Q: The target is a cupin domain protein from Burkholderiales, annotated as an (S)-ureidoglycine aminohydrolase, and the binder is a nanobody.

Target sequence: MSIQKLESSSVAPTHTLPDWGAVGLPLGEPVCQLRGQKMVLPLNNQPEVGLWECSPGRFRRQVVSAETMHVLSGDAVFTPDGGAPVALCQGDVYFFPANTTGEWEIRSTMRKVYVLFKQD

Starting nanobody: QVQLQESGGGLVQAGGSLRLSCAASGSTVSLNFVTWYRQAPGKQREWVATMVVGGKTYYASSVEGRFTLSRDNAKNTVYLQMNSLKPEDTAVYYCNLEEDHDSYWGQGTQVTVSS

Structure prediction before any mutation:
């Protein structure tokens, strides 16, 4: 097993990240655009590790796998269904349980490193 | 690898109906976050409808009350029932499956509504 690296994750310019297209369920305009890069791991990419970046806007999201997020830049609010809004701030780490549903408001382009913990 | 295939498009008169299908193959991935988009020539791709986990559905205001999503788990297929079709519904319809940070698209099916 070798050490793997996600190069320049906090400083890479937005335009250098692969385009992942628009969010699935936008809630008006502007429509959030996604960019990101998955780490290539030798054993079926489990857990999945990657970089995710989202332009400003609002959208509805389900988090199927449990996910840990480290916010590298930007700011956003996630409001879980039936719960209070949660602010996501640069520098903090958040854990989203599997099957979390709710709404994102991306206030400034947000970039995160994430780890997805898929069901065994 | 997951593959999505749309079907059910065609030519129909205004006021008519069509049912589109989005079938998954090549994997056992559940169709739990499926979105229909449409794109007319020279226009941007437009969100039409989404089914999320648990079966809750959402519709663009332009189609609400006329279009209905449903799912057949045995066939691993999501349907878009389109009623009261209008010429402005003419487009290529695409289905999209999202799972975590993966996104899968079909090749599209043409719907043409004549006046």
């Amino acid at each position: 097993m070798s050490i793997q690296k996600l190069e320049s994750s906090s400083v890479a310019p937005t335009h250098t990240l692969p385009d992942w297209g628009a969010v699935g369920l936008p809630l008006g305009e502007p429509v959030c655009q996604l960019r990101g890069q998955k780490m290539v791991l030798p054993l079926n990419n489990q857990p999945e590790v990657g970089l995710w970046e989202c332009s400003p806007g609002r959208f509805r999201r389900q988090v199927v796998s449990a996910e840990t997020m480290h916010v590298l830049s930007g700011d956003a609010v996630f409001t879980p269904d039936g719960g209070a809004p949660v602010a996501l701030c640069q520098g903090d780490v958040y854990f989203f349980p599997a099957n979390t549903t709710g709404e994102w408001e991306i206030r400034s382009t947000m970039r995160k490193v994430y780890v997805l913990f898929k069901q065994d | 690898q997951v593959q999505l295939q749309e079907s059910g498009g065609g030519l129909v008169q205004a006021g008519g109906s069509l049912r589109l299908s989005c079938a998954a193959s090549g994997s056992t991935v559940s169709l739990n976050f499926v979105t229909w988009y449409r794109q007319a020539p020279g226009k941007q791709r437009e969100w039409v409808a989404t089914m999320v986990v648990g079966g809750k559905t959402y519709y663009a205001s332009s189609v609400e009350g006329r279009f209905t999503l449903s799912r057949d788990n045995a066939k691993n297929t999501v349907y878009l029932q389109m009623n009261s079709l209008k010429p402005e519904d003419t487009a290529v319809y695409y289905c999209n499956l999202e799972e975590d940070h993966d996104s899968y698209w079909g090749q599209g099916t043409q719907v043409t509504v004549s006046s």

How does the starting design sit?

A: All structures and effects here come from comparing predicted interfaces, not from measurement. Numbering is sequential along each chain, not by an antibody scheme.

In CDR3, the nanobody's H101 lies against target W20, W52, Y114 and L116, while its D100 hydrogen-bonds to target S65 and its D102 pairs with target K38. Nanobody F33, W47, T50 and Y58 gather around target L25.

Q: What happens with V to R at position 53 and H to W at position 101?

A: The mutant ranks worse and has no reliable pose. Nanobody V53 touches target Q62, and H101 hydrogen-bonds to target E67. Both replacements add bulk, so crowding is plausible at either site.

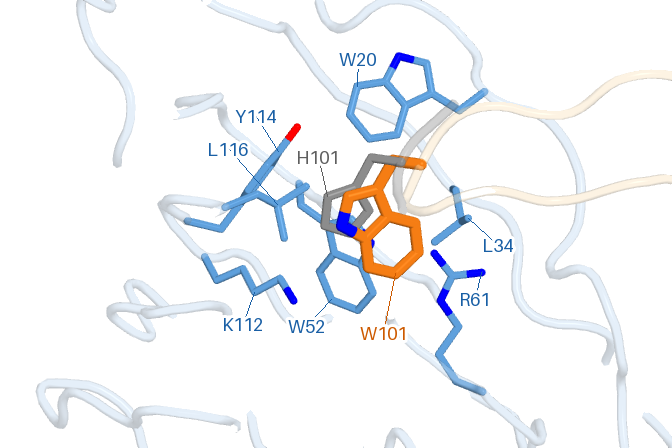
H to W at position 101 near target W20, W52 and Y114, with the old side chain gray, the new one orange and target residues blue. These views use one predicted model apiece and draw its polar contacts as dashes; a bond that most other predictions lack is treated as absent in the text.

Q: And Y to W at position 58 with D to L at position 100?

A: This is predicted to be harmful, leaving the placement uncertain. In CDR2, nanobody Y58 hydrogen-bonds to target R60, and tryptophan lacks its hydroxyl. Leucine cannot make aspartate's side-chain hydrogen bonds around target S65. Either loss could matter.

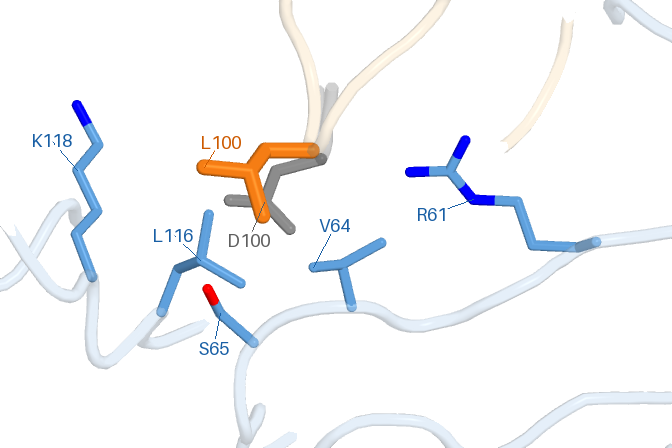
D to L at position 100, beside target V64, S65 and L116.

Q: What about D to F at position 100 alone?

A: It ranks worse, with no dependable pose. Although target L116 offers a hydrophobic neighbor, the site seems to need a small hydrogen-bond acceptor facing the target's S65 loop.

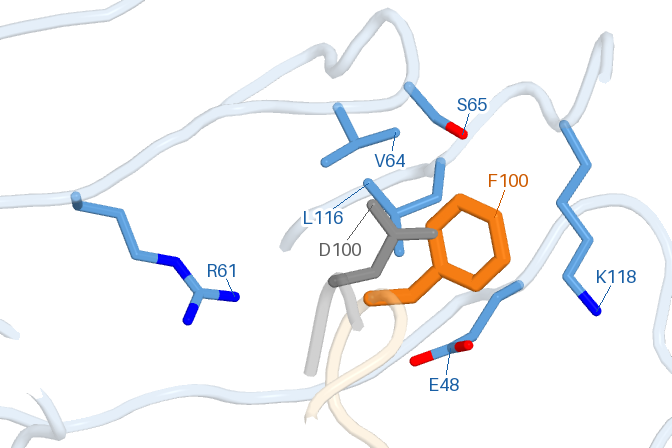
D to F at position 100, near target R61, S65 and L116.

Q: How does H to Y at position 101 fare?

A: The modelled interface improves, and this mutant becomes the parent sequence. Tyrosine keeps histidine's packing and its hydrogen bond to target E67, adding one to target K112 and a backbone one to target K38. Its ring probably suits the aromatic pocket while its hydroxyl reaches the charged groups.

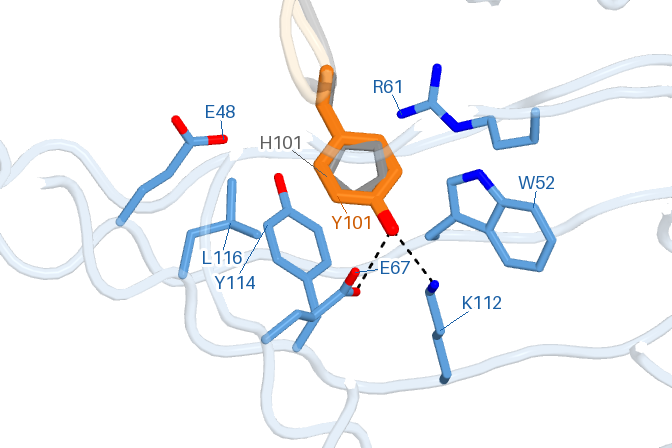
H to Y at position 101, among target W52, E67, K112 and Y114.

Q: What follows from D to E at position 100 and Y to E at position 101?

A: The mutant ranks far worse and cannot be placed confidently. At 100 the charge stays, but the longer side chain may miss target S65. At 101, an acid replaces the ring beside target E67, inviting repulsion.

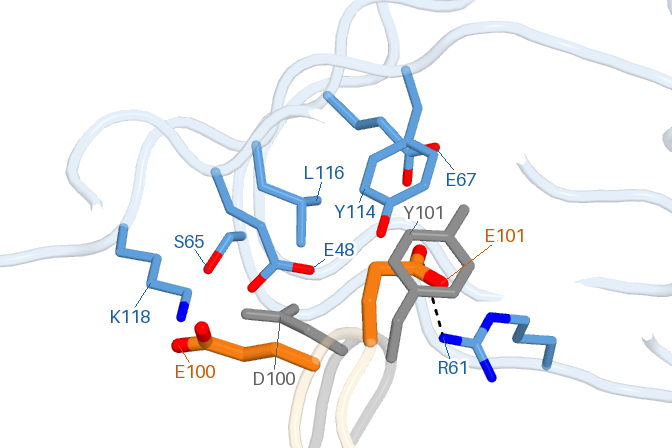
D to E at position 100 and Y to E at position 101, near target S65, E67 and Y114.

Q: Consider N to R at position 32, Y to F at position 58 and D to I at position 100.

A: The modelled interface deteriorates sharply, and no clear pose emerges. Nanobody N32, in CDR1, only grazes target Q62, and phenylalanine retains the ring that meets target L25. Losing D100's side-chain hydrogen bonds is a likely cause, though not an isolated one.

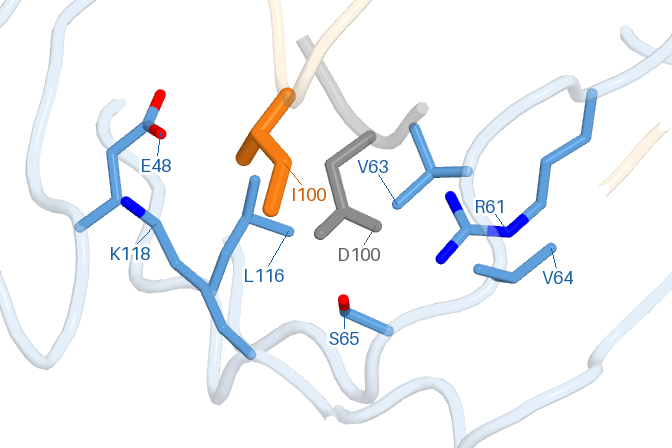
D to I at position 100, beside target V63, V64 and S65.

Q: And N to Y at position 32, V to I at position 52 and V to P at position 53?

A: Together they are expected to enhance affinity, and all enter the parent sequence. Nanobody Y32 now rests against target V64. Its I52, like the valine, only brushes target L25 and R60, while P53 has less contact with target Q62. The new hydrophobic contact may help, or proline may stiffen CDR2.

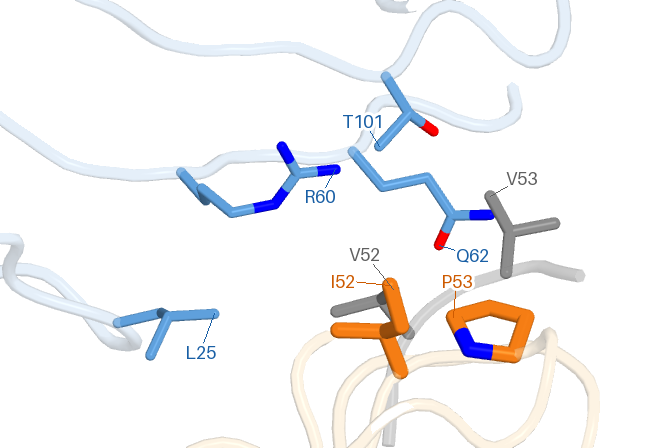
V to I at position 52 and V to P at position 53, near target L25, R60 and Q62.

Q: What do F to K at position 33 and Y to M at position 101 do?

A: They are predicted to be very harmful, with no settled pose. Nanobody F33 lies against target L25 and R60 to Q62, so lysine would bring positive charge near two arginines. Methionine lacks both the ring and the hydroxyl that Y101 uses.

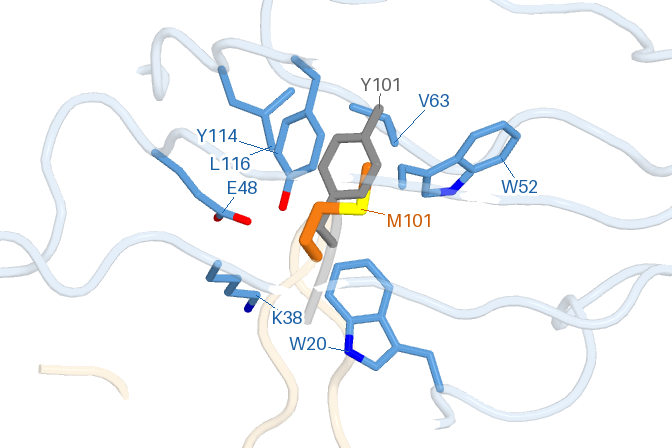
Y to M at position 101, among target W20, W52 and Y114.

Q: How about I to W at position 52, Y to V at position 58 and Y to V at position 101?

A: This ranks far worse, without a trustworthy pose. A marginal contact at nanobody position 52 becomes bulky, and the valines are probably too short to replace tyrosine against target L25 or in the aromatic pocket.

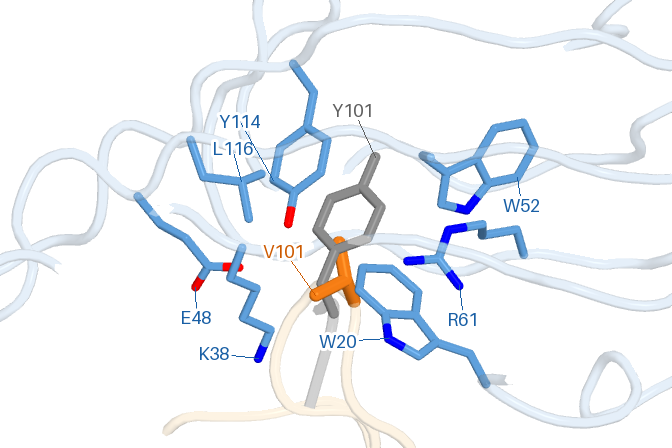
Y to V at position 101, near target W20, Y114 and L116.

Q: And F to W at position 33, Y to L at position 58 and Y to V at position 101?

A: A large drop in affinity is expected, and the placement is again uncertain. Tryptophan may crowd the surface by target L25, and leucine cannot hydrogen-bond to target R60. Valine at 101 is shared with the previous mutant, making it a suspect.

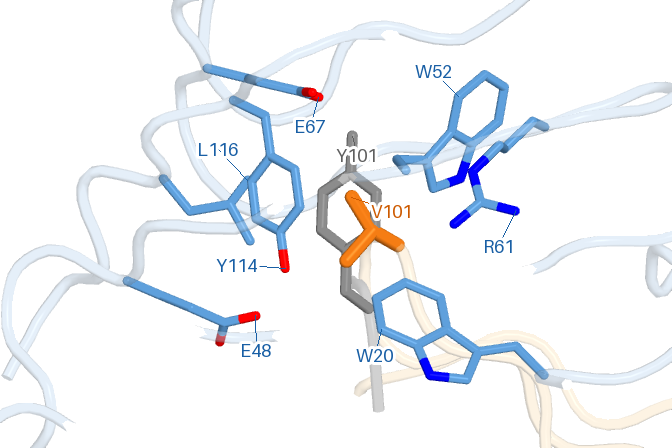
Y to V at position 101, near target W52, E67 and Y114.

Q: What of F to Y at position 33 with Y to S at position 101?

A: The modelled interface deteriorates greatly, with no reliable pose. Position 33 gains just a hydroxyl. Serine at 101 seems the bigger disturbance, being too small to fill the pocket or reach target E67 and K112.

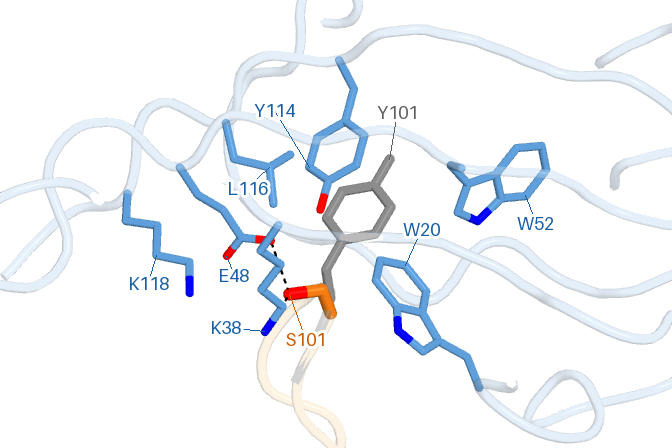
Y to S at position 101, near target W20, W52 and Y114.

Q: Take D to M at position 100 and D to W at position 102.

A: The mutant ranks far worse and has no convincing placement. Nanobody D102 sits near the like charge of target E48 but forms salt bridges with target K38 and K118. Tryptophan cannot keep those, and methionine gives up aspartate's bonding to target S65.

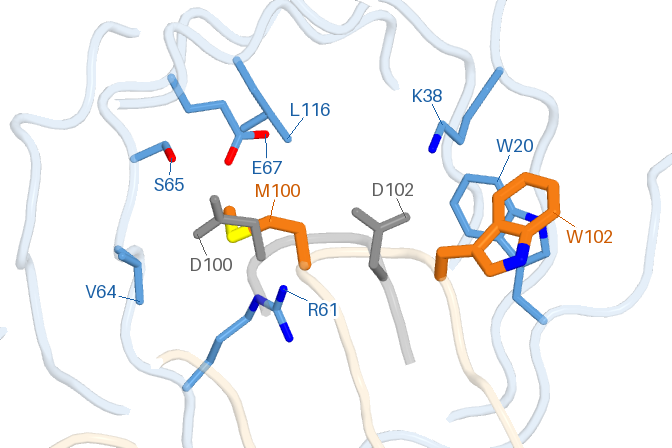
D to M at position 100 and D to W at position 102, near target K38, S65 and L116.

Q: What about E to R at position 98 and S to Q at position 103?

A: The pair is predicted to be helpful and joins the parent sequence. In CDR3, nanobody E98 only skims target G24 by this stage, whereas arginine lies against it. Nanobody S103 has no consistent contact, but glutamine hydrogen-bonds to the backbone of target W20. Longer reach may explain the gain at either position.

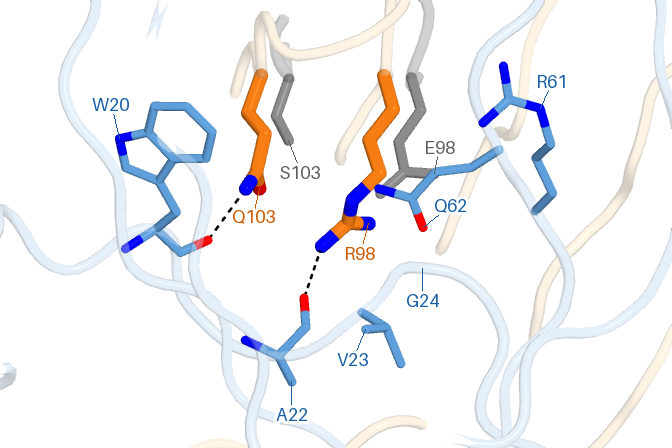
E to R at position 98 and S to Q at position 103, along target W20, A22 and G24.

Q: And T to D at position 28 with K to I at position 56?

A: This ranks better, so both are carried forward. Neither position, in CDR1 and CDR2 respectively, contacts the target consistently before or after. Elsewhere, nanobody W47 gains a hydrogen bond to the target's G24 backbone and Y58 leans on target R60, while nanobody Y32 and F33 lose some packing. The contacts do not clearly explain the gain.

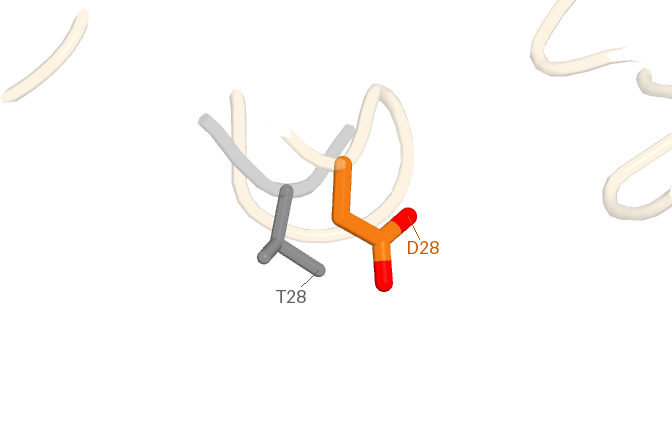
T to D at position 28, with no target residue close enough to draw.

Q: What happens with R to E at position 98 and Y to H at position 101?

A: These reversions are expected to reduce affinity, and the parent sequence stays. Glutamate forms a salt bridge with target R61 but loses arginine's contacts with target A22 and G24. Histidine keeps most of the pocket packing and bonds to target R61, yet loses target V63 and K112. Nanobody Q103 also lets go of target W20. These losses apparently outweigh the gains, including some renewed CDR1 contact.

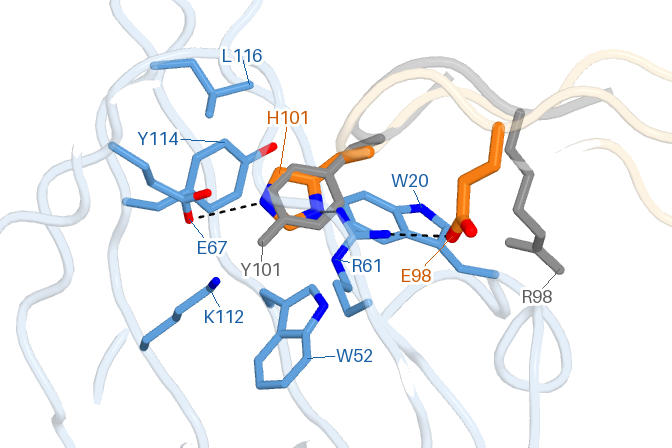
R to E at position 98 and Y to H at position 101, near target R61, E67 and K112.

Q: And T to D at position 35 with Y to N at position 101?

A: The mutant ranks far worse, with no dependable pose. Nanobody T35 hydrogen-bonds to the target's G24 backbone, where aspartate may bury a charge. Asparagine offers polarity at 101 but no ring for the pocket.

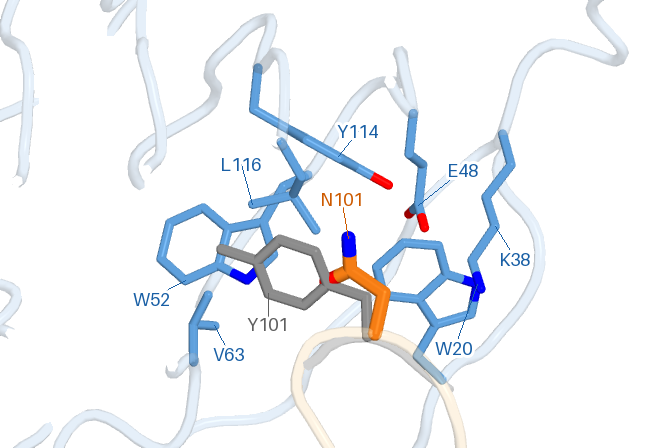
Y to N at position 101, overlaid on the parent's pose near target W20, W52 and Y114.

Q: Which design comes out best overall?

A: The one with D28, Y32, I52, P53, I56, R98, Y101 and Q103. It ranks far better than the start, and its predicted interface is confident.

Final nanobody: QVQLQESGGGLVQAGGSLRLSCAASGSDVSLYFVTWYRQAPGKQREWVATMIPGGITYYASSVEGRFTLSRDNAKNTVYLQMNSLKPEDTAVYYCNLREDYDQYWGQGTQVTVSS

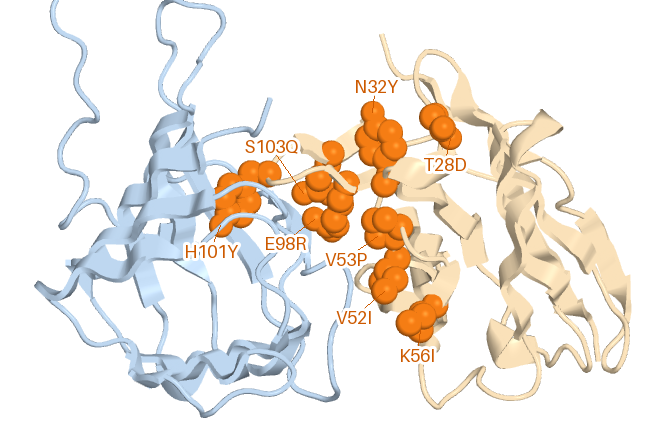
The final complex, with the target pale blue, the nanobody pale orange and side chains that differ from the start as orange spheres.

Q: What does this target want from a binder?

A: The predictions favor tyrosine at nanobody position 101, with its ring among target W20, W52, Y114 and L116 and its hydroxyl toward target E67 and K112. Histidine serves less well. Every mutant with another residue there loses its pose, though each also carries other replacements.

They favor aspartate at 100 for the target's S65 loop, and retain aspartate at 102 opposite target K38. Nanobody F33, W47 and Y58 supply aromatic packing around target L25, R60 and Q62, while its T35, Y37, T50, R98 and Q103 hydrogen-bond to the target backbone between W20 and G24.

The main things to avoid appear to be longer or hydrophobic side chains at 100, and small, nonaromatic or oversized ones at 101.